Client: This site on L(+)-tartrate dehydratase subunit beta mixes greasy prolines and isoleucines with lysines and exposed backbone. How does a small helical binder cover the nonpolar part while satisfying the polar groups around it?

The target sequence is MKKIETPITDDDIEKLKVGDKVSITGTIYTGRDAVLPKLVDLINNKKTAKIPFDIQGIAIMHTAVSEAGVATTTSNKDEIESSIPILAKAGVKIHIGKGKLSKKTVNDLNELNSIFVITPPIAALITHNIKAKKVIMFEEEGIEAIYELKVENIPGIVAIANAKSIFS

The starting 67-residue minibinder is MTITELLELLLAAQKAEGPNGDYREYYREVAEGFDEKILDKMTQEEAKLFAKLFNRLEEMIDAAENQ

Predicted starting complex, target first:
């Protein structure tokens, strides 16, 4: 498994290809359909001072967070997939989710030196490997708020890299 | 669980495709048998195959629940 520590660098991404197995350690962020468009709106309107963390080099997991763990969703929902290129341009390096993304998104990620990673069916392991969690933005969205997670050894498989998708 | 057993379970889930498929039971078996050591032992080609088959299982579950 290739070990990746946050903040994620361009060099980290350039060494990865579709089918690579990765292990992610550090601080990551969550967000799905209720909040990612709101974050994108702040970026597009140049209101990044309202964002309490540095976007450069982060990973975003497409999930809600509850007391029981994570509640993932398909990344190809319009609200989530349309946010990916803008977030990648802002500095997000790894998007963690599930589902088949469009060819446009595959090409955009390549141009922006960003990748899409899927997680295996290890909800108990993911929950164990979350060492701390807190709401960092959009608390009113409840379990769909943006969480800051401290994680150790979150496993994944690179699904989109280098203008290639595992599903095409 | 071995890598071969895991992949065969996912292939069996795909062959059970239909209105009476028990996709959540297949998902539960995969999740209970999966650990990080299985993933670490996979070749790159095995990891690609696993990801494709697992995504198909998730799609079948989503389709069945959205009737």
């Amino acid at each position: 498994m290739k070990k990746i520590e946050t903040p994620i660098t361009d060099d980290d991404i350039e060494k990865l290809k579709v089918g690579d197995k990765v292990s992610i350690t550090g601080t990551i962020y969550t967000g799905r359909d209720a909040v990612l468009p709101k974050l994108v709106d702040l970026i597009n309107n140049k209101k990044t001072a309202k964002i309490p963390f540095d976007i450069q080099g982060i990973a975003i997991m497409h999930t809600a967070v509850s007391e029981a763990g994570v509640a993932t969703t398909t990344s190809n929902k319009d609200e989530i997939e349309s946010s990916i290129p803008i977030l990648a341009k802002a500095g997000v390096k790894i998007h963690i989710g599930k589902g088949k993304l469009s060819k446009k998104t595959v090409n955009d990620l390549n141009e922006l030196n960003s990748i899409f990673v899927i997680t295996p069916p290890i909800a108990a392991l993911i929950t164990h490997n979350i060492k701390a969690k807190k709401v960092i933005m959009f608390e009113e969205e409840g379990i769909e708020a943006i969480y800051e997670l401290k994680v150790e050894n979150i496993p994944g498989i690179v699904a989109i890299a280098n203008a290639k998708s595992i599903f095409s | 669980m071995t890598i071969t057993e895991l992949l065969e379970l996912l292939l069996a889930a795909q062959k059970a495709e239909g209105p009476n498929g028990d996709y959540r039971e297949y998902y539960r078996e995969v999740a209970e048998g999966f650990d990080e050591k299985i993933l670490d032992k996979m070749t790159q080609e095995e990891a690609k195959l696993f990801a494709k088959l697992f995504n198909r299982l998730e799609e079948m579950i989503d389709a069945a629940e959205n009737q």

Consultant: We can compare each variant with its parent, the best design up to that point. Every structure and outcome here is predicted by a model and none is measured, so treat effects on binding as informed guesses.

Client: Take R28K/M42I/K52E. Arg28 in helix 2 has no steady contact, loop residue Met42 hydrogen-bonds through its backbone to target Lys21, and Lys52 in helix 4 grazes target Ile166 and Phe167.

Consultant: It ranks far worse, and the model cannot place it reliably. A branched residue might distort the loop, or the charge reversal at 52 might be unwelcome, but the mutations cannot be separated.

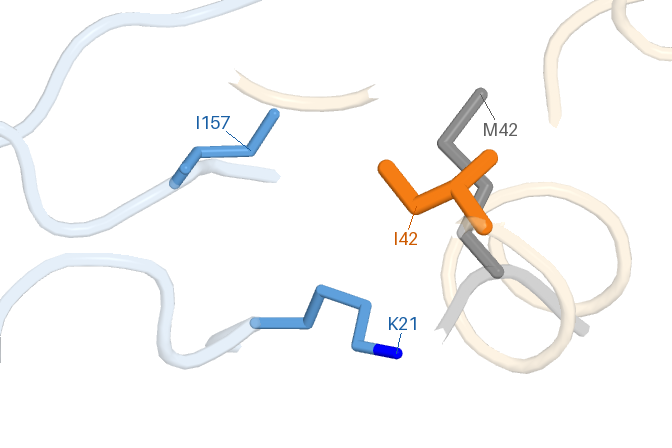
M42I beside target Lys21 and Ile157, with the old side chain gray, the new one orange and target residues blue. These views use one predicted model apiece and draw its polar contacts as dashes; only those that persist from model to model count as bonds in the text.

Client: What about V30L/M42Q? Val30 in helix 2 rests on target Pro121, and Met42 has that backbone bond.

Consultant: Far worse, with no dependable pose. Glutamine has the same backbone, so perhaps the methionine side chain supports the loop, or leucine crowds the proline.

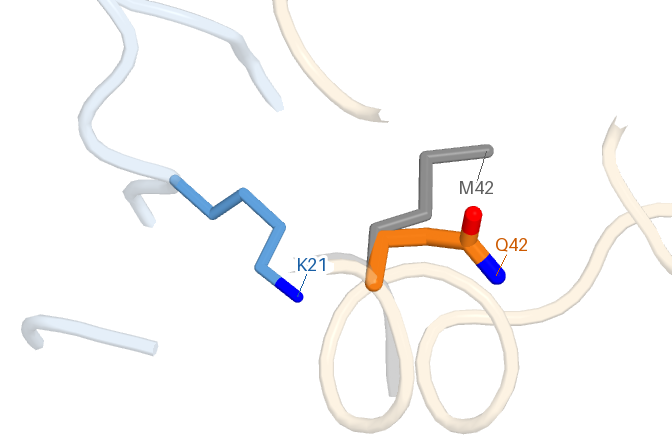
M42Q near target Lys21.

Client: And D40W/E58Y? Asp40 in helix 3 hydrogen-bonds to the backbone of target Met1 and, through its own backbone, to target Lys21. Glu58 in helix 4 forms a salt bridge with target Lys98.

Consultant: This ranks far worse. Tryptophan spreads over target Met1, Lys21, Val22 and Pro155 but loses the Met1 bond, while tyrosine merely leans on Lys98. Extra surface apparently fails to repay the lost polar partners.

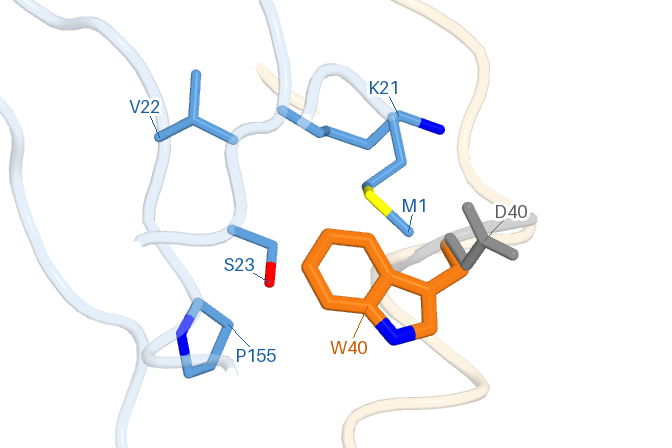
D40W with target Met1, Lys21, Val22, Ser23 and Pro155.

Client: In L39A/A51L, Leu39 of helix 3 lies against target Met1, Lys21 and Ile157. Ala51 of helix 4 just brushes target Ile118, Ile157, Ile166 and Phe167.

Consultant: The variant ranks far worse and has no trustworthy placement. Shrinking Leu39 probably leaves a gap, and leucine at 51 may not fit. Added bulk in one place need not replace bulk removed from another.

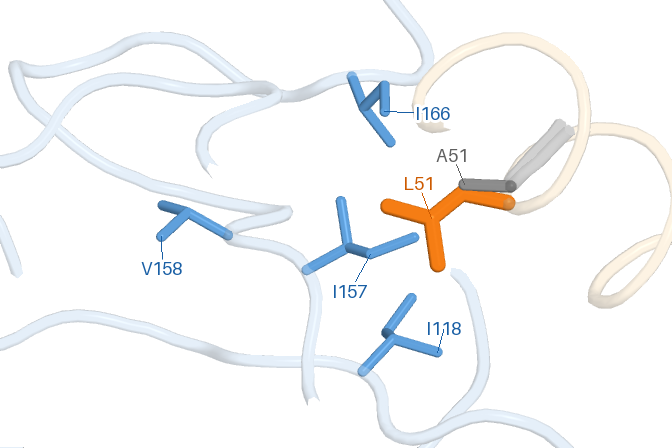
A51L among target Ile118, Ile157, Val158 and Ile166.

Client: How does E36D/K48R fare? Glu36 in helix 3 skims target Met1 and Leu125, and Lys48 in helix 4 lies along target Val18, Gly19 and Ile166.

Consultant: It ranks worse. Arg48 keeps only Ile166, and Asp36 no longer reaches Leu125. Both charges are preserved, so side-chain shape and reach are the likelier issue.

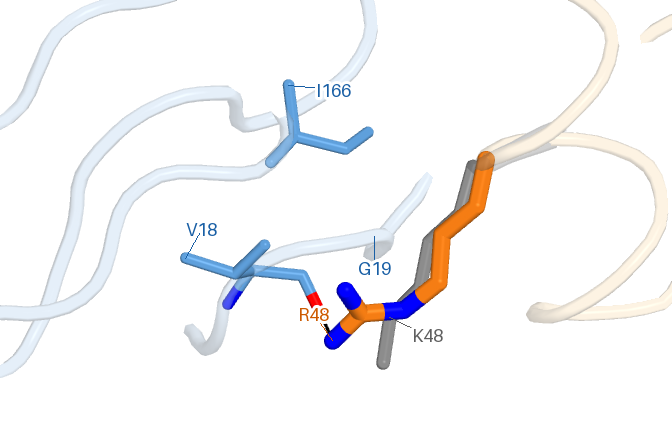
K48R beside target Val18, Gly19 and Ile166.

Client: E36I/L39N changes the lightly engaged Glu36 along with Leu39, which touches target Met1, Lys21 and Ile157.

Consultant: That ranks far worse, without a reliable pose. Asparagine is near leucine in size, but its amide probably suits those nonpolar contacts poorly. Ile36 may contribute too.

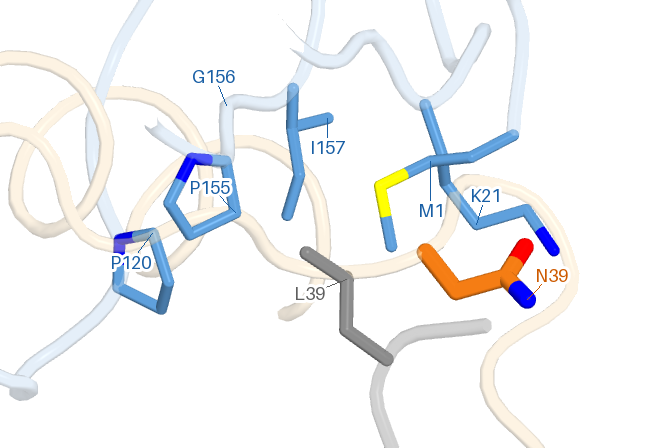
L39N overlaid on the parent's pose, near target Met1, Lys21 and Ile157.

Client: Consider D40E/F54Y. Asp40 bonds to target Met1 and Lys21, and Phe54 in helix 4 covers target Pro120 and Pro121.

Consultant: It ranks about level, so the parent stays. Glu40 retains only the backbone bond to Lys21, and Tyr54 only Pro121. New contacts from helix 4 to target Lys98 and Gly99 may offset the losses.

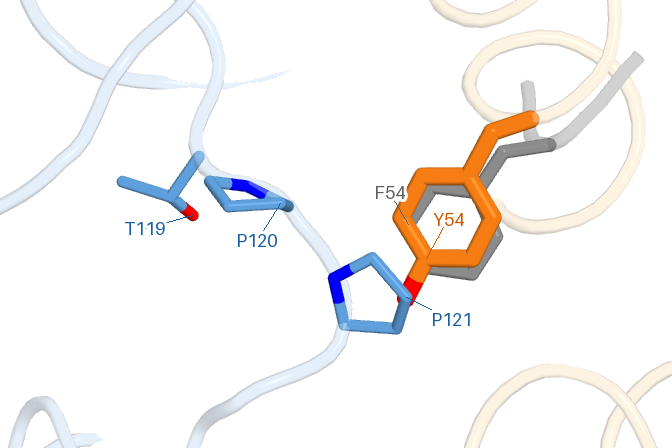
F54Y with target Thr119, Pro120 and Pro121.

Client: What of Y27L/Q44E/E58Q? Tyr27 in helix 2 touches target Pro121. Gln44 in helix 4 meets target Gly19 and hydrogen-bonds to target Asp20 and the Val18 backbone. Glu58 pairs with target Lys98.

Consultant: The result is far worse. Leu27 loses contact, Gln58 gives up the salt bridge, and Glu44 trades its hydrogen bonds for a salt bridge to target Lys17. Glutamate cannot donate to a backbone carbonyl, which may be part of the cost.

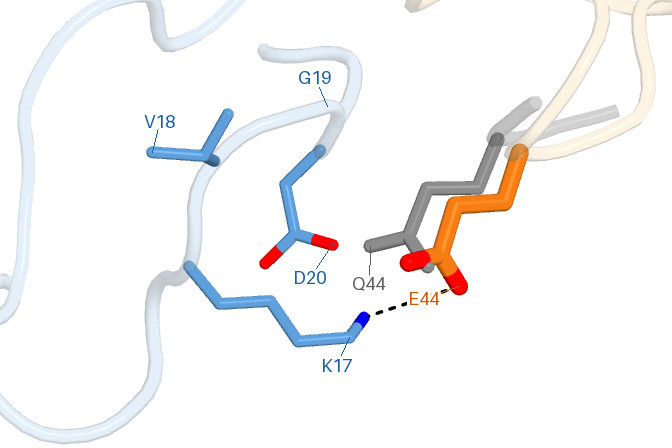
Q44E beside target Lys17, Val18, Gly19 and Asp20.

Client: Now A31F/F50M/N55L. Ala31 in helix 2 grazes target Pro121. In helix 4, Phe50 sits against target Pro120, Pro121 and Ile157, and Asn55 against target Phe167.

Consultant: It ranks far worse, and its position is uncertain. Flat aromatic rings stack well on prolines, so losing Phe50 is a plausible cause, though crowding at 31 or losing the amide at 55 could also matter.

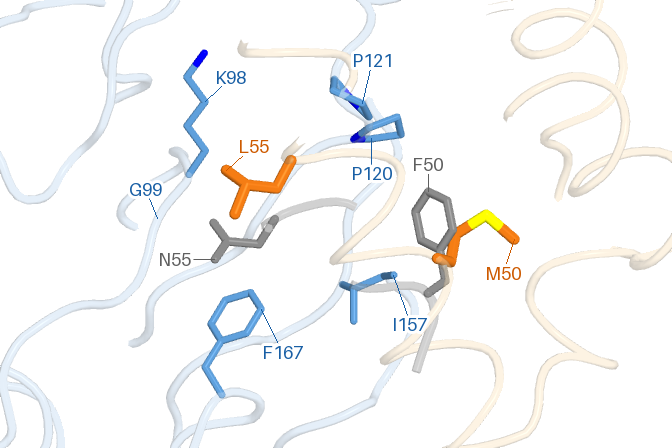
N55L and F50M with target Lys98, Gly99, Pro120, Pro121, Ile157 and Phe167.

Client: And E36H/Q44M? Glu36 is only lightly engaged, while Gln44 hydrogen-bonds to target Val18 and Asp20.

Consultant: This one ranks worse. His36 gains packing against target Leu125 and Pro155, and Met44 touches target Lys17 and Gly19 but makes neither bond. That again suggests position 44 needs a hydrogen-bond donor.

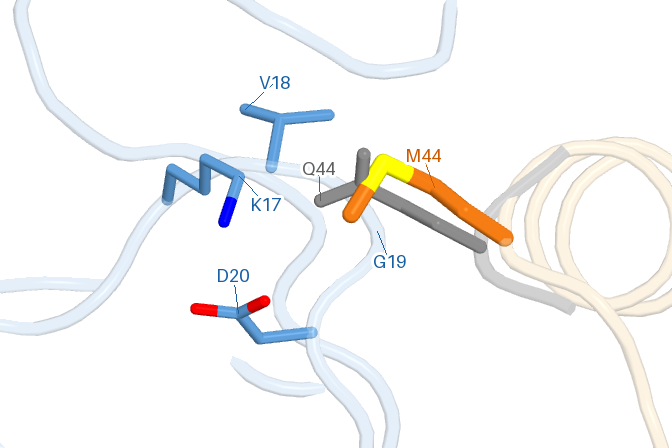
Q44M near target Lys17, Val18, Gly19 and Asp20.

Client: D40E/K52R changes Asp40, bonded to target Met1 and Lys21, and Lys52, at the fringe of target Ile166 and Phe167.

Consultant: It ranks better and becomes the parent. Glu40 keeps just the Lys21 bond, Arg52 settles against Ile166 and Phe167, and binder Asp62 gains a salt bridge to target Lys98. Arginine's broad, flat end may suit that surface. D40E brought no gain alongside F54Y, which hints at Arg52 without isolating it.

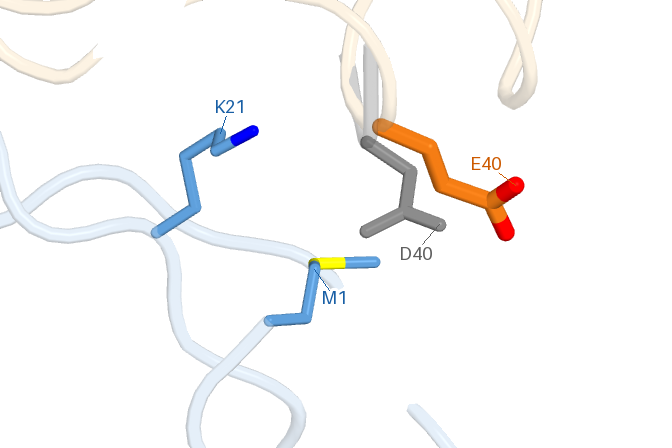
D40E with target Met1 and Lys21.

Client: F50G/R52D/D62Q lies entirely in helix 4. Phe50 touches target Pro121 and Ile157, Arg52 touches target Ile166 and Phe167, and Asp62 bonds to target Thr74 and Lys98.

Consultant: It ranks far worse, and no convincing pose emerges. Glycine removes the ring and tends to loosen helices, aspartate lacks arginine's reach, and glutamine cannot form a salt bridge. Any of these could be responsible.

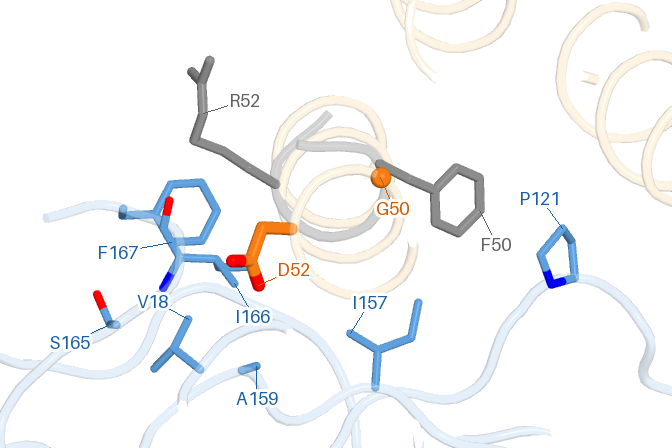
F50G and R52D overlaid on the parent's pose, near target Pro121, Ile157, Ile166 and Phe167.

Client: What happens with K48M/A51Q/R56K? In this parent, Lys48 touches target Val18 and Gly19, Ala51 nestles among target Ile118, Ile157 and Ile166, and Arg56 in helix 4 has no steady partner.

Consultant: The ranking is far worse, with the placement unresolved. Like leucine earlier, glutamine may be too large for the space among the isoleucines, although Lys48 also loses its charge.

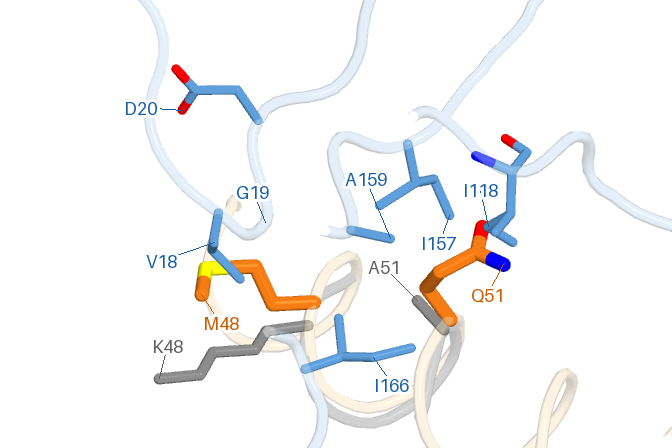
A51Q and K48M overlaid on the parent's pose, near target Val18, Gly19, Ile118, Ile157 and Ile166.

Client: How about Q44R/N55Q? Gln44 bonds to target Val18 and Asp20. Asn55 now touches target Phe167 and hydrogen-bonds to the backbone of target Gly99.

Consultant: This ranks better, and both mutations carry forward. Arg44 keeps the Val18 bond and lies along target Lys17, Gly19 and Asp20, despite sharing Lys17's charge. Gln55 keeps its predecessor's bond and Phe167 contact while adding target Lys98, Ile118 and Ile166. Both plausibly extend the packing while preserving a bond to the target backbone.

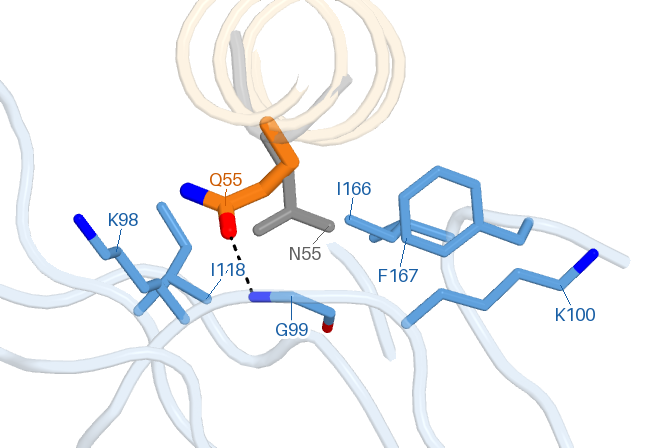
N55Q with target Lys98, Gly99, Lys100, Ile118, Ile166 and Phe167.

Client: Q14N/N20I/Y23L alters Gln14 in helix 1 and Asn20 and Tyr23 in helix 2. None has a steady target contact.

Consultant: It ranks better and is the new parent. The replacements also stay clear of the target, and binder Phe54 loses its contact with target Pro120. The contacts do not explain the gain, which might come from the binder's own fold.

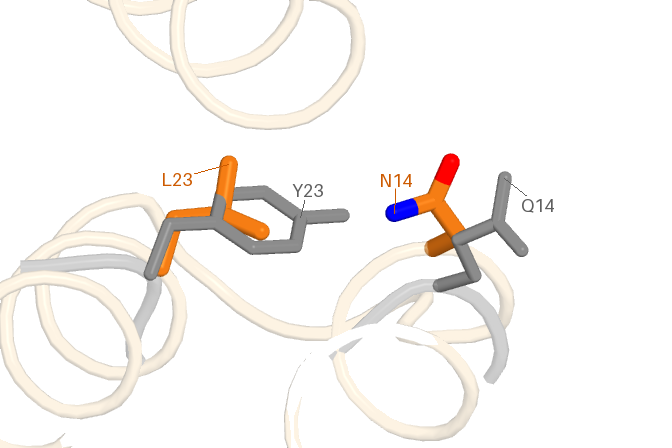
Q14N and Y23L, with no target residue close enough to be drawn.

Client: And L39I/A51K? Leu39 meets target Met1, Lys21 and Ile157, and Ala51 sits among the three target isoleucines.

Consultant: Far worse, and the binder docks differently. Ile39 now touches target Val70 and Ala71, while Lys51 skims target Glu67, Ala68 and Thr127. A long, charged side chain probably cannot occupy alanine's niche, and the altered branching at 39 may also hurt.

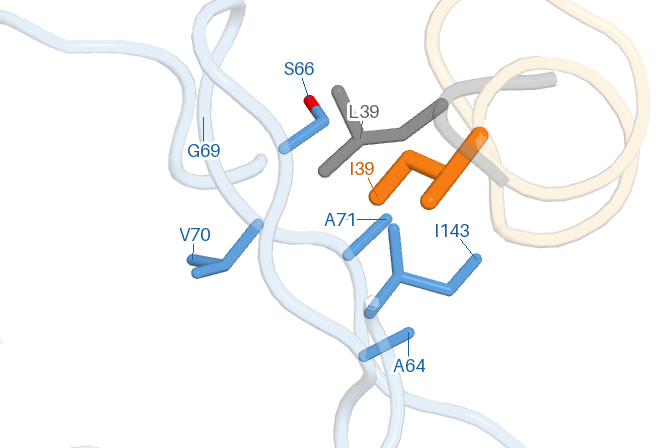
L39I with the two binders superimposed, near target Gly69, Val70 and Ala71.

Client: Take E36P/E40D. Glu36 now rests on target Leu125, and Glu40 touches target Met1 and bonds through its backbone to target Lys21.

Consultant: It ranks worse. Pro36 keeps the Leu125 contact, while Asp40 regains the hydrogen bond to Met1 but loses the one to Lys21. That exchange may be unfavorable, or proline may disturb helix 3.

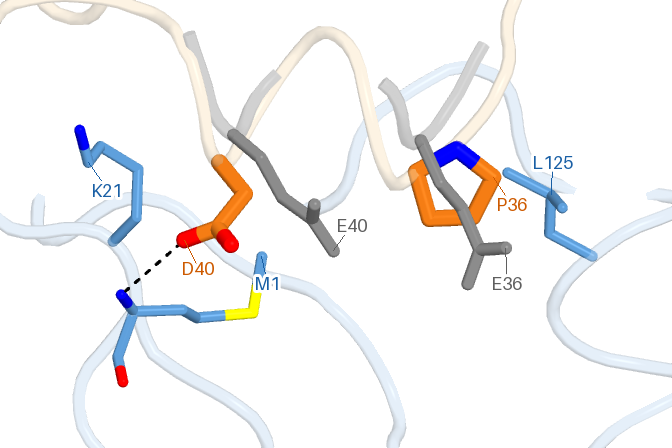
E40D and E36P with target Met1, Lys21 and Leu125.

Client: In K41N/F54M, Lys41 of helix 3 grazes target Lys21, and Phe54 lies on target Pro121.

Consultant: That variant ranks worse. Both replacements keep those contacts, but others shift: binder Phe34 leaves target Pro121 and binder Ala51 leaves target Ile157, while binder Tyr27 reaches Pro121. The ring at 54, which tyrosine preserved, may help organize its neighbors.

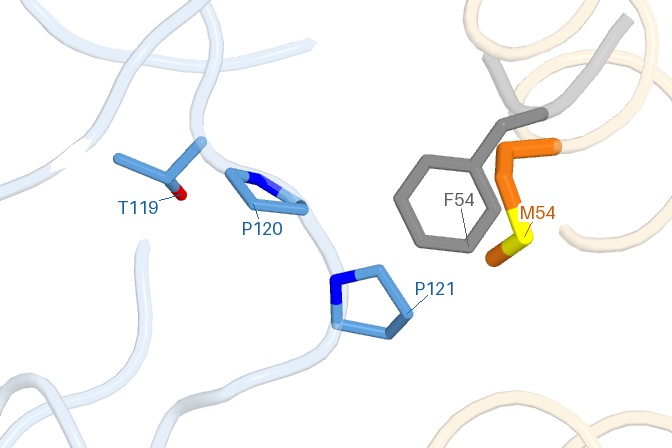
F54M beside target Thr119, Pro120 and Pro121.

Client: What about F34Y/L39Y/F50L? Loop residue Phe34 covers target Pro120, Pro121 and Ile122. Leu39 touches target Met1, Lys21 and Ile157, and Phe50 touches target Pro121 and Ile157.

Consultant: It ranks far worse. Tyr34 loses Ile122, and Leu50 touches only Pro120. Tyr39 adds hydrogen bonds to the backbone of target Val22 and Gly156 but leaves Ile157. The new bonds apparently cannot make up for the disrupted nonpolar packing.

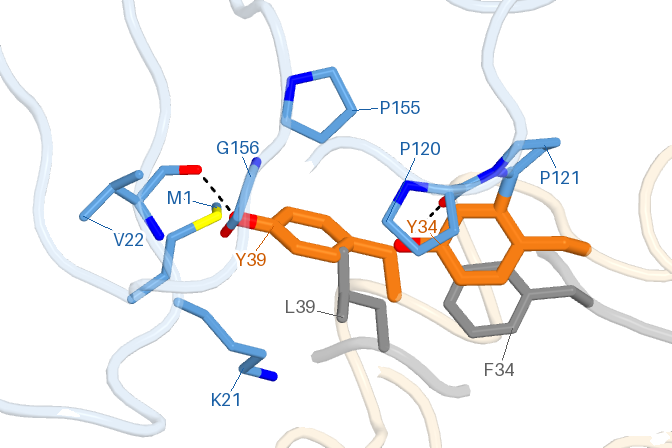
L39Y and F34Y with target Met1, Lys21, Val22, Pro120, Pro121, Pro155 and Gly156.

Client: Which design is best overall?

Consultant: The one carrying Q14N/N20I/Y23L/D40E/Q44R/K52R/N55Q. It ranks far better than the start, and its interface is predicted with confidence.

Its sequence is MTITELLELLLAANKAEGPIGDLREYYREVAEGFDEKILEKMTREEAKLFARLFQRLEEMIDAAENQ

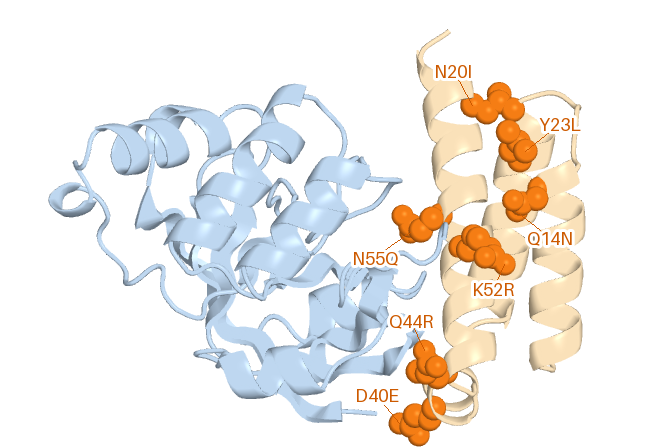
The whole final complex, with the target pale blue, the binder pale orange and side chains that differ from the start as orange spheres.

Client: So what does this target want from a binder?

Consultant: The predictions favor a closely fitted nonpolar center. Binder Phe34, Phe50 and Phe54 present rings to the target's Pro120 to Ile122 loop, Leu39 covers target Ile157, and little Ala51 fits among the isoleucines.

Around that center, they favor long side chains that both pack and hydrogen-bond to the target backbone: binder Arg44 to Val18, Arg52 to Ile166 and Gln55 to Gly99. They also favor keeping binder Lys48 along target Val18 and Ile166, the acidic Glu58 and Asp62 facing target Lys98, and Leu39, Glu40 and Met42 offering their backbone to target Lys21.

They argue against enlarging binder position 51, replacing Leu39, Met42 or Phe50, putting an acid at 52, or removing the donor at 44 or the charge at 58. Because the mutations come in groups, each of these preferences remains an inference.